# Fitting an antibody Fv to a PadR family regulator

The target is a PadR family transcriptional regulator from Planctomycetota.

Target (residues unprefixed): MPPRMADKLERDLSVGTAWLVVLAVIAGADEAIHGYEIARRLADDAPEGLSFKQGTLYPMLRAMEADGLIRSSLVPSTEGPARKCFVLTPDGRRVLSAWTDTWRRTSRWVNRIVGGLDAGR

Starting Fv (heavy chain H:, light chain L:, each numbered sequentially): VH: QVQLQESGPGLVAPSQSLSITCTVSGFSLTDFNLNWVRQPPGKGLEWLGMIEFDGDESYNSALKSRLSISKDNSKSQVFLKMNSLHTDDTARYYCARDGDAGFDYWGQGTTVTVSS VL: DIVLTQSPASLSASVGETVTITCRASGNEFEDLAWYQQKQGKSPQLLVYYNSALADGVPSRFSGSGSGTQYSLKINSLQPDDFGSYYCQHDYNDQVTFGGGTKLEIK

Modelled complex:
């Protein structure tokens, strides 16, 4: 595959936003959510290069649980054994809120700078 | 009812390619990962690779250059291909479902013998 | 990549005995171990996943335990149907690995 500089930015953004988007997906679920469903929702409408592979997601979920941001439990399934499903802890909700604010400020600032390029031609 | 069934060639000559089909029913390939595992006669289990519900593939690093896995979600089929066979590839080949709770369903396996 | 070392490789026991099979992982980042039973001439069957959760239909005389690098499968009050081979398994970083197996034979 030909290398492109755009691939570098996409990888850096994926690493930098990974925990934010995972927390947001878990928070947005009506119920405790299992890992395959988290992966599926992250893949929906994801920009090219910003999707998460399952091999990356599960170690991340373990790290987030170890840090006290999410909590898991076994939830019965009609299609097989009970699966590990996740919810945010109170600390996870506080971190999500703080990181959402940080992202909004950062993205607004970046958009102003980039938007200036369009206006200047 | 969840079922998986492997279908393969039985006997294959060395240096040729192996193709095995796993046909599944009772679940969707868009919701579960599918794994390939082989077992040489009298020996243990060896993982070969998987195809994820979204189509991403992973392979046993020692065998990756000879393997490919693909699927057809609409036909409920997963395909294993292994190139450059030698007699050490003689084994029973299984497909197994993974729904994030271990490999909970396995096919009965199909035996492939690599011999002149 | 993680290597799983299973011990013992074979074990003889009588019906009614309690046995323990161990699985040691070469790294401690993995805490999600599974155990499979394979009876002679049959496909493997899931017994335990997430270290200690029993798969559906598995009798409570089976139990899994462990964390970090050390894991065990315990079988209380062996029944005739329990003889066969046992494999531990983990996945990490898009690689799945099985232990070498433990053959459990009737004494």
């Amino acid at each position: 595959m030909p290398p492109r500089m755009a691939d570098k930015l996409e990888r850096d953004l994926s690493v930098g936003t990974a925990w934010l988007v995972v927390l947001a997906v878990i928070a947005g679920a009506d119920e405790a959510i299992h890992g395959y469903e988290i992966a599926r929702r992250l893949a929906d409408d994801a920009p090219e290069g910003l999707s998460f592979k399952q091999g990356t997601l599960y170690p991340m979920l373990r790290a987030m649980e170890a840090d006290g941001l999410i909590r898991s439990s076994l939830v019965p399934s009609t299609e097989g054994p009970a699966r590990k499903c996740f919810v945010l802890t109170p600390d996870g909700r506080r971190v999500l809120s703080a990181w959402t604010d940080t992202w909004r400020r950062t993205s607004r600032w970046v958009n102003r700078i980039v938007g200036g390029l369009d206006a200047g031609r | 009812q969840v079922q998986l069934q492997e279908s393969g060639p039985g006997l294959v000559a060395p240096s040729q390619s192996l193709s095995i089909t796993c046909t599944v029913s009772g679940f969707s390939l868009t919701d579960f990962n599918l794994n390939w595992v082989r077992q040489p006669p009298g020996k243990g289990l060896e993982w070969l690779g998987m195809i994820e519900f979204d189509g991403d593939e992973s392979y046993n690093s020692a065998l990756k250059s000879r393997l490919s896995i693909s699927k057809d979600n609409s036909k409920s089929q997963v395909f294993l291909k292994m190139n450059s066979l030698h007699t050490d590839d003689t084994a029973r080949y299984y497909c197994a479902r993974d729904g994030d709770a271990g490999f909970d369903y396995w096919g009965q396996g199909t035996t492939v013998t690599v011999s002149s | 990549d993680i290597v799983l070392t299973q011990s013992p490789a074979s074990l003889s026991a009588s019906v009614g005995e309690t046995v323990t099979i161990t699985c040691r992982a070469s790294g401690n980042e993995f805490e999600d171990l599974a155990w499979y039973q394979q009876k002679q001439g049959k496909s493997p069957q899931l017994l335990v996943y997430y270290n200690s959760a029993l798969a559906d239909g598995v009798p409570s005389r089976f139990s899994g335990s462990g964390s970090g690098t050390q894991y065990s499968l315990k079988i209380n009050s062996l029944q005739p149907d329990d003889f066969g081979s046992y494999y531990c398994q983990h996945d990490y970083n898009d690689q799945v690995t099985f232990g070498g197996g433990t053959k459990l034979e009737i004494k």

Nothing here was measured; all structures and all effects on binding are model predictions.

## Mutant 1

With H:Phe32Tyr and H:Ala101Trp applied to the starting design, the first template, predicted binding is greatly reduced. In the template, H:Phe32 of CDR-H1 rests against Glu79 and H:Ala101 of CDR-H3 against Pro81, both in one target loop. The mutant has no reliable bound arrangement. Tryptophan's bulk may be hard to accommodate, but the two edits cannot be judged separately.

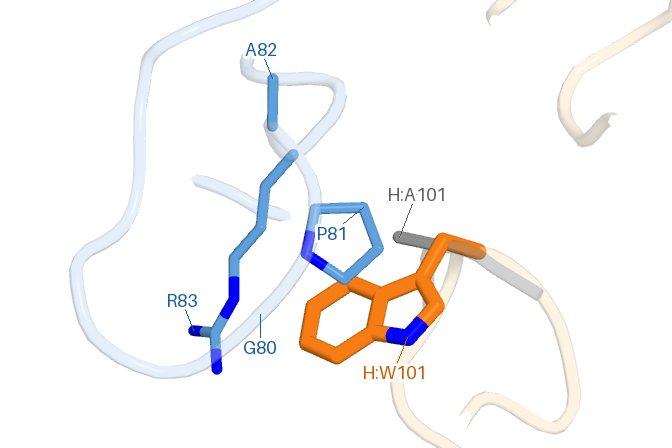
H:Ala101Trp near Gly80, Pro81, Ala82 and Arg83, with the old side chain gray, the new one orange and target residues blue. Dashes in these pictures mark polar contacts in a single prediction; the text counts only contacts that most of the models share.

## Mutant 2

For H:Phe53Val and H:Asp54Thr, the computed change in binding is an increase. Both lie in CDR-H2. The phenylalanine touches Tyr36, Arg40 and Gln54, whereas valine keeps only Tyr36. Threonine meets the helical Ala39, where aspartate had no lasting partner. Nearby, H:Glu52 gains a hydrogen bond to the Gln54 backbone, while H:Asp56 bonds to Ser51 and lies against Lys53.

Removing a large ring may let the CDR settle closer, and threonine's methyl group suits a nonpolar alanine. This mutant becomes the template.

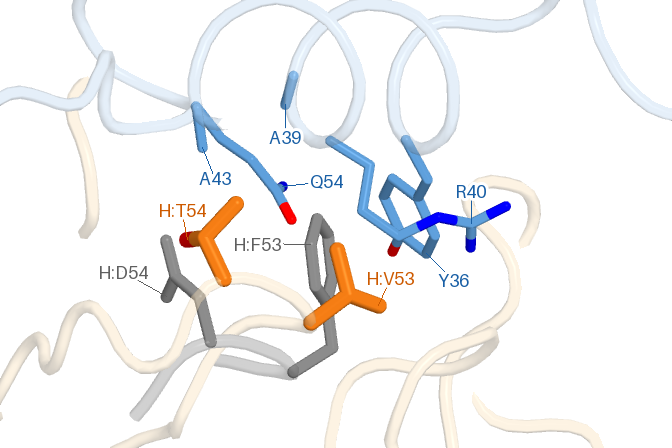
H:Phe53Val and H:Asp54Thr with Tyr36, Ala39, Arg40, Ala43 and Gln54.

## Mutant 3

Once L:Tyr49Met and L:Asp94Thr are introduced, binding is expected to fall below the template's. The framework residue L:Tyr49 covers Pro81 and Ala82 and hydrogen-bonds to the Ala82 backbone; methionine retains only the Pro81 contact. In CDR-L3, L:Asp94 touches Lys53 and bonds to the Gly55 backbone, while threonine merely leans on Gly55. Losing these bonds to the target's main chain plausibly explains the decline, and the template stays.

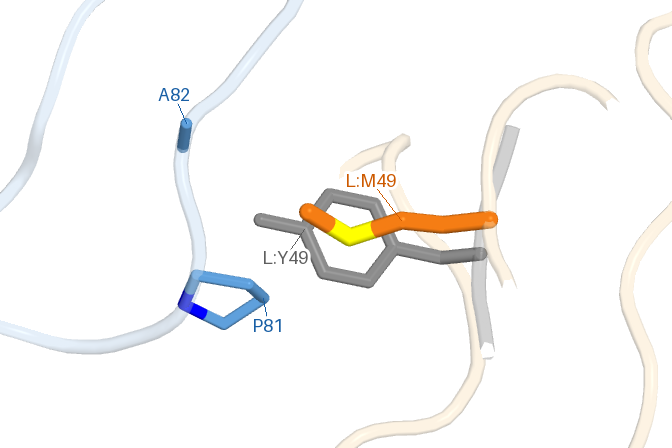
L:Tyr49Met beside Pro81 and Ala82.

## Mutant 4

Put simply, H:Phe32Ala and H:Asp104Pro are predicted to make the binder stick far less tightly. H:Phe32 now only grazes Tyr36, Glu79 and Arg83, and H:Asp104, at the base of CDR-H3, sits against Pro81. No dependable complex emerges. Alanine may leave a cavity and proline may distort the loop, so the damage could lie within the antibody itself. Neither edit is kept.

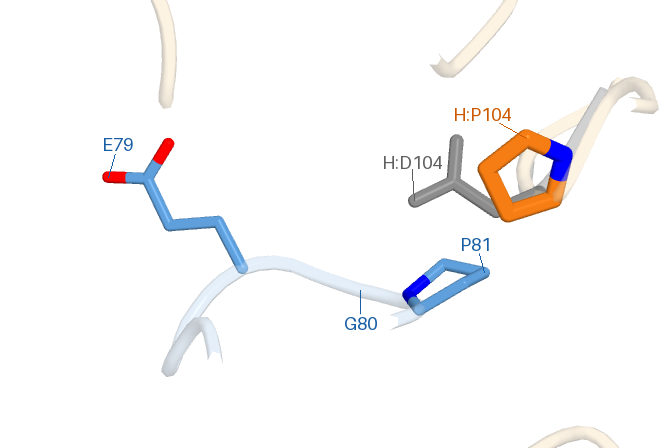
H:Asp104Pro near Glu79, Gly80 and Pro81.

## Mutant 5

With H:Thr30Leu and L:Tyr50Ser applied, binding is predicted to drop sharply. H:Thr30 of CDR-H1 bonds to Arg40 through its backbone. L:Tyr50 of CDR-L2 lies across the strand residues Leu74 and Lys84 and bonds to the Lys84 backbone. Serine keeps a hydroxyl but lacks the ring's reach and surface, a possible reason why the mutant cannot be placed with confidence. The template stands.

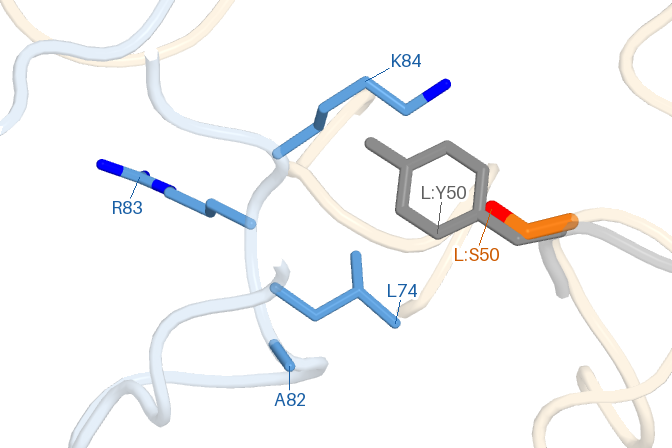
L:Tyr50Ser, laid onto the template's pose, with Leu74, Ala82, Arg83 and Lys84.

## Mutant 6

The modelled effect of H:Val53Pro and H:Gly99Leu is a large decrease in binding. Proline still touches Tyr36. In CDR-H3, leucine exchanges glycine's backbone hydrogen bond to Arg83 for packing against Gly80 and Pro81.

Elsewhere, the backbone bonds from H:Thr30 to Arg40 and from H:Asp98 to Tyr36 disappear, as does the contact of H:Thr54 with Ala39. These losses all fall on one target helix, suggesting that proline may reshape the CDR-H2 facing it, although neither edit is tested alone. The pair is dropped.

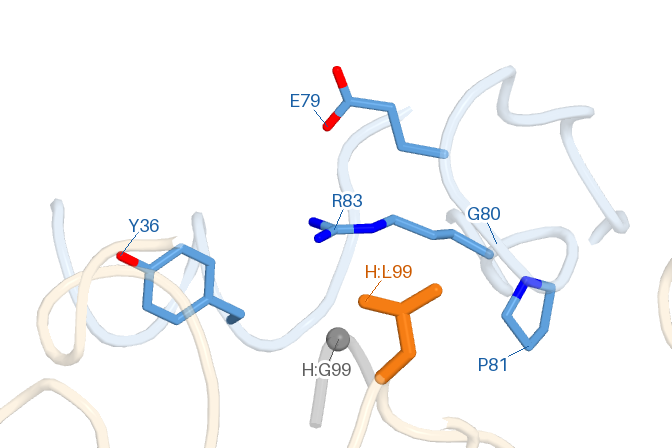
H:Gly99Leu among Tyr36, Glu79, Gly80, Pro81 and Arg83.

## Mutant 7

Once H:Asp100Gly and H:Ala101Trp are made in CDR-H3, binding is expected to weaken. H:Asp100 nestles against Tyr36 and Tyr58, hydrogen-bonding to Tyr58 and, through its backbone, to Tyr36. Glycine preserves only the backbone bond. Tryptophan extends alanine's Pro81 contact to Gly80 and Arg83, but the H:Asp98 side chain loses its bond to Tyr36, and L:Tyr49 its bond to Ala82. The added surface apparently cannot repay the lost polar pairings, and the template is retained.

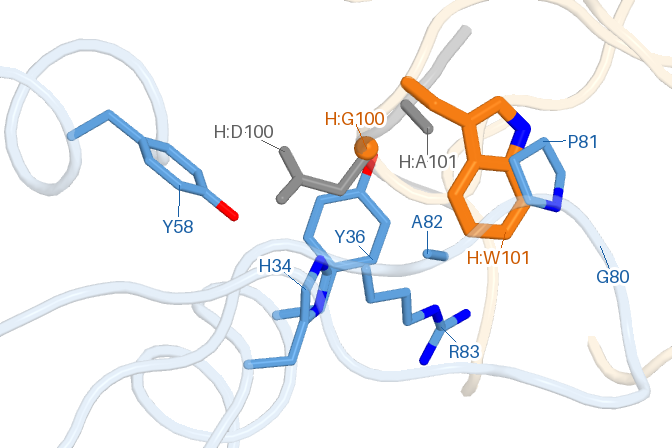
H:Ala101Trp and H:Asp100Gly with His34, Tyr36, Tyr58 and Gly80 through Arg83.

## Mutant 8

In short, H:Glu52Asp and H:Gly99Asn give a much looser predicted grip. Aspartate, one methylene shorter than glutamate, still touches Gln54 but no longer bonds to its backbone. Asparagine gives up glycine's bond to Arg83, instead touching Pro81 and bonding to its backbone. The H:Asp56 bond to Ser51 is lost, along with the contacts of H:Glu57 and L:Asp94 with Lys53. Glutamate's reach may help secure this whole stretch of the target. The template is unchanged.

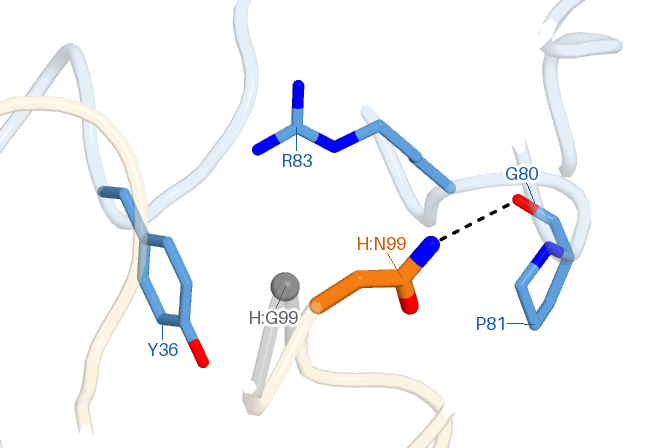
H:Gly99Asn near Tyr36, Gly80, Pro81 and Arg83.

## Mutant 9

With H:Ser58Asn and H:Arg97Leu applied, computed binding is much reduced. H:Ser58 of CDR-H2 only brushes Lys53, whereas H:Arg97 of CDR-H3 hydrogen-bonds to the Glu79 backbone. The mutant finds no convincing position on the target. Leucine's side chain cannot donate a hydrogen bond, making it the likelier cause. Both edits are discarded.

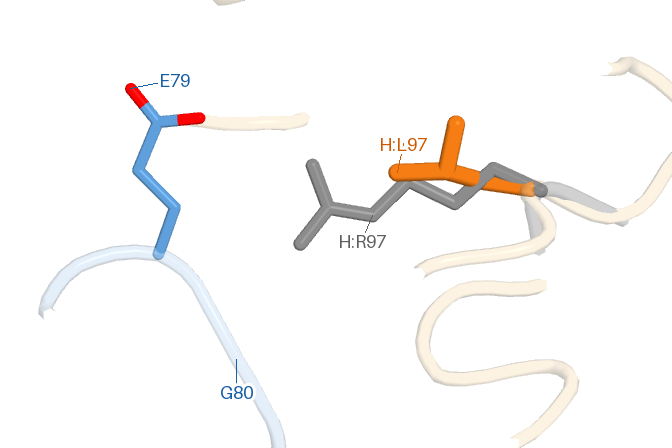
H:Arg97Leu, overlaid on the template's pose, beside Glu79 and Gly80.

## Mutant 10

For H:Asp104Pro and L:Tyr49Phe, the predicted change is a steep decrease in binding. Both original residues touch Pro81, and the mutant's placement is too uncertain to assign new contacts. Phenylalanine lacks the hydroxyl available for bonding to Ala82. However, the same proline accompanied the same uncertainty in mutant 4, so the hydroxyl's own worth remains unclear. The template carries on.

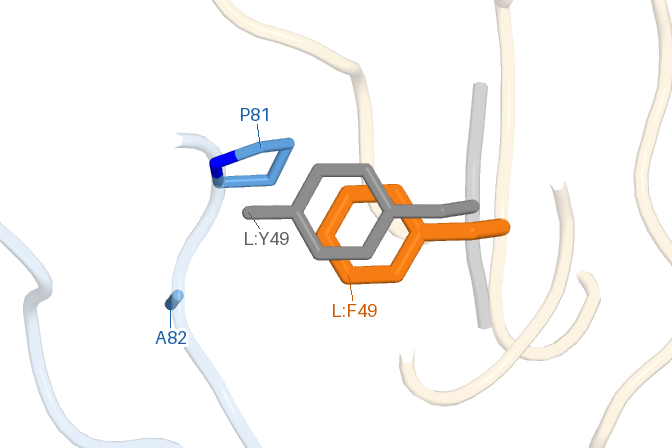
L:Tyr49Phe next to Pro81 and Ala82.

## Mutant 11

Once H:Asp98Tyr and H:Asp100Trp are introduced, binding is expected to fall far below the template's. These CDR-H3 aspartates both hydrogen-bond to Tyr36, and H:Asp100 also bonds to Tyr58. With aromatics in their place, no trustworthy complex forms. Small carboxylates make good partners for tyrosine hydroxyls, while large rings probably crowd the site. The aspartates stay.

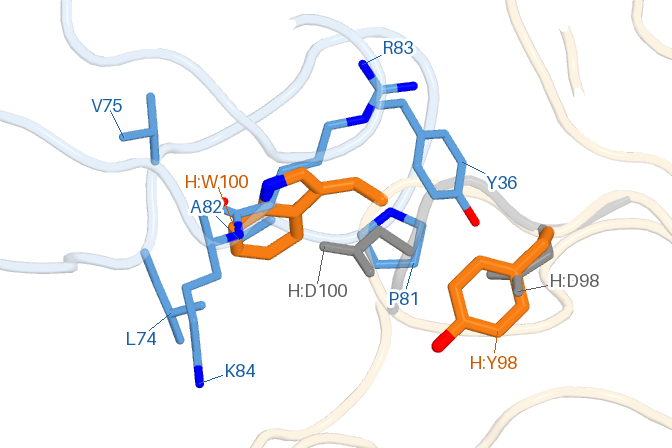
H:Asp100Trp and H:Asp98Tyr, laid onto the template's pose, with Tyr36, Leu74, Val75 and Pro81 through Lys84.

## Mutant 12

Put simply, H:Phe32Met and H:Asp104Asn make the modelled binder hold less tightly. Methionine lies against Arg83, which phenylalanine only skimmed, and asparagine keeps aspartate's contact with Pro81. These contacts do not explain the decline. The template remains.

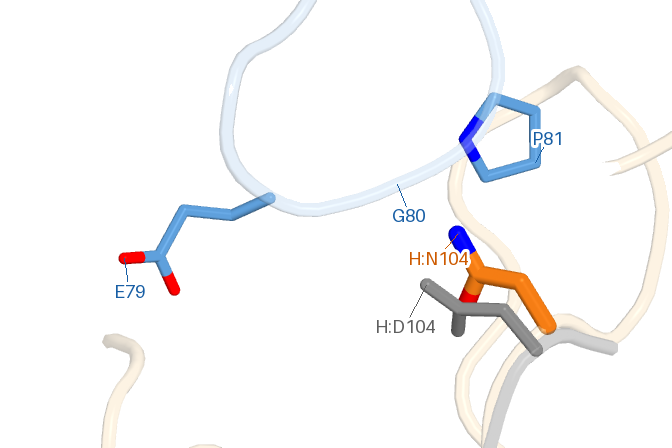
H:Asp104Asn near Glu79, Gly80 and Pro81.

## Mutant 13

With H:Phe32Tyr and H:Gly99Leu applied, predicted binding is enhanced. Tyrosine turns phenylalanine's glancing contact with Arg83 into packing and a hydrogen bond. Leucine gives up glycine's backbone bond but rests on both Pro81 and Arg83. H:Thr54 additionally reaches Ala43, and H:Asp100 bonds to His34, although H:Asn33 loses its bond to Tyr36 and H:Ala101 leaves Pro81.

Arginine offers a hydrocarbon stem and a polar tip, and this pair seems to suit both. Each edit fared badly with a different partner, in mutants 1 and 6, so either those partners did the harm or these two depend on each other. This mutant becomes the template.

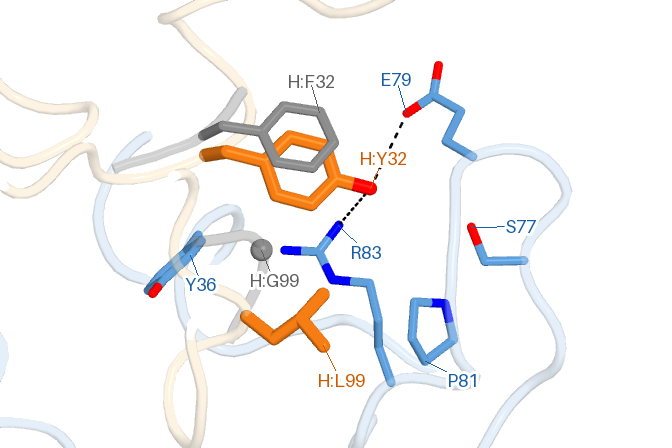
H:Gly99Leu and H:Phe32Tyr with Tyr36, Ser77, Glu79, Pro81 and Arg83.

## Mutant 14

The computed result of H:Leu99Val and H:Ala101Trp is a large decrease in binding. The shorter valine loses leucine's hold on Pro81 and Arg83 and only grazes His34 and Tyr36. Tryptophan, like the alanine it replaces, finds no stable partner, and L:Asp91 loses a hydrogen bond to Gln54. The pair appears to give up useful packing while adding bulk that goes unused. Neither edit is carried forward.

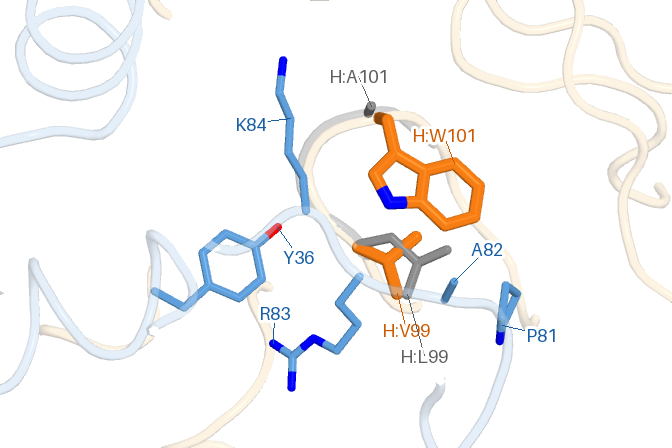
H:Leu99Val and H:Ala101Trp near Tyr36 and Pro81 through Lys84.

## Mutant 15

Once H:Asn33Gln and L:Tyr50Asp are made, binding is expected to weaken greatly. H:Asn33 of CDR-H1 touches Tyr36 and bonds to Gln54, while L:Tyr50 still covers Leu74 and Lys84. The mutant has no well-defined bound position. Glutamine may be too long for its site, and aspartate, though opposite in charge to Lys84, cannot replace a ring against leucine. The template is kept.

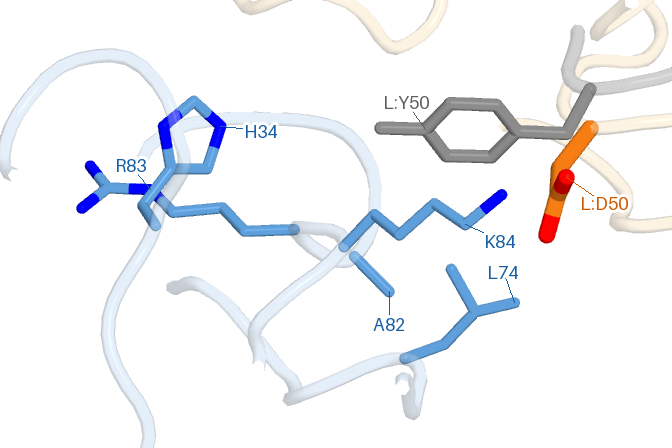
L:Tyr50Asp with His34, Leu74, Ala82, Arg83 and Lys84.

## What the target asks of a binder

The best design overall is mutant 13, carrying H:Phe32Tyr, H:Phe53Val, H:Asp54Thr and H:Gly99Leu. It is predicted to bind far better than the start, with moderate confidence in its interface.

Final Fv: VH: QVQLQESGPGLVAPSQSLSITCTVSGFSLTDYNLNWVRQPPGKGLEWLGMIEVTGDESYNSALKSRLSISKDNSKSQVFLKMNSLHTDDTARYYCARDLDAGFDYWGQGTTVTVSS VL: DIVLTQSPASLSASVGETVTITCRASGNEFEDLAWYQQKQGKSPQLLVYYNSALADGVPSRFSGSGSGTQYSLKINSLQPDDFGSYYCQHDYNDQVTFGGGTKLEIK

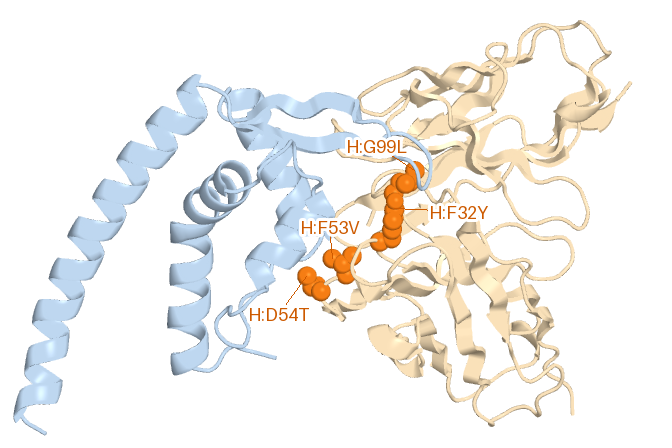
The final complex, with the target pale blue, the binder pale orange and side chains that differ from the start as orange spheres.

Every mutant carries two edits, so preferences at single positions are inferences. Around Tyr36 and Tyr58, the predictions favor compact hydrogen-bonding residues, the aspartates H:Asp98 and H:Asp100. Against the helix bearing Tyr36, Ala39 and Ala43, they favor the small branched pair H:Val53 and H:Thr54. From Ser51 to Gly55 they favor polar side chains of suitable reach: H:Asn33, H:Glu52, H:Asp56 and L:Asp94.

On the loop and strand from Glu79 to Lys84, they favor packing combined with hydrogen bonds. H:Tyr32 and H:Leu99 engage Arg83 together, H:Arg97 holds the Glu79 backbone, and L:Tyr49 and L:Tyr50 each supply a ring and a bond to the target's main chain.

The predictions argue against proline at H:53 or H:104, large aromatics at H:98, H:100 or H:101, and shorter side chains at H:52 or L:50. Edits that add surface while disturbing several established hydrogen bonds also tend to lower predicted binding.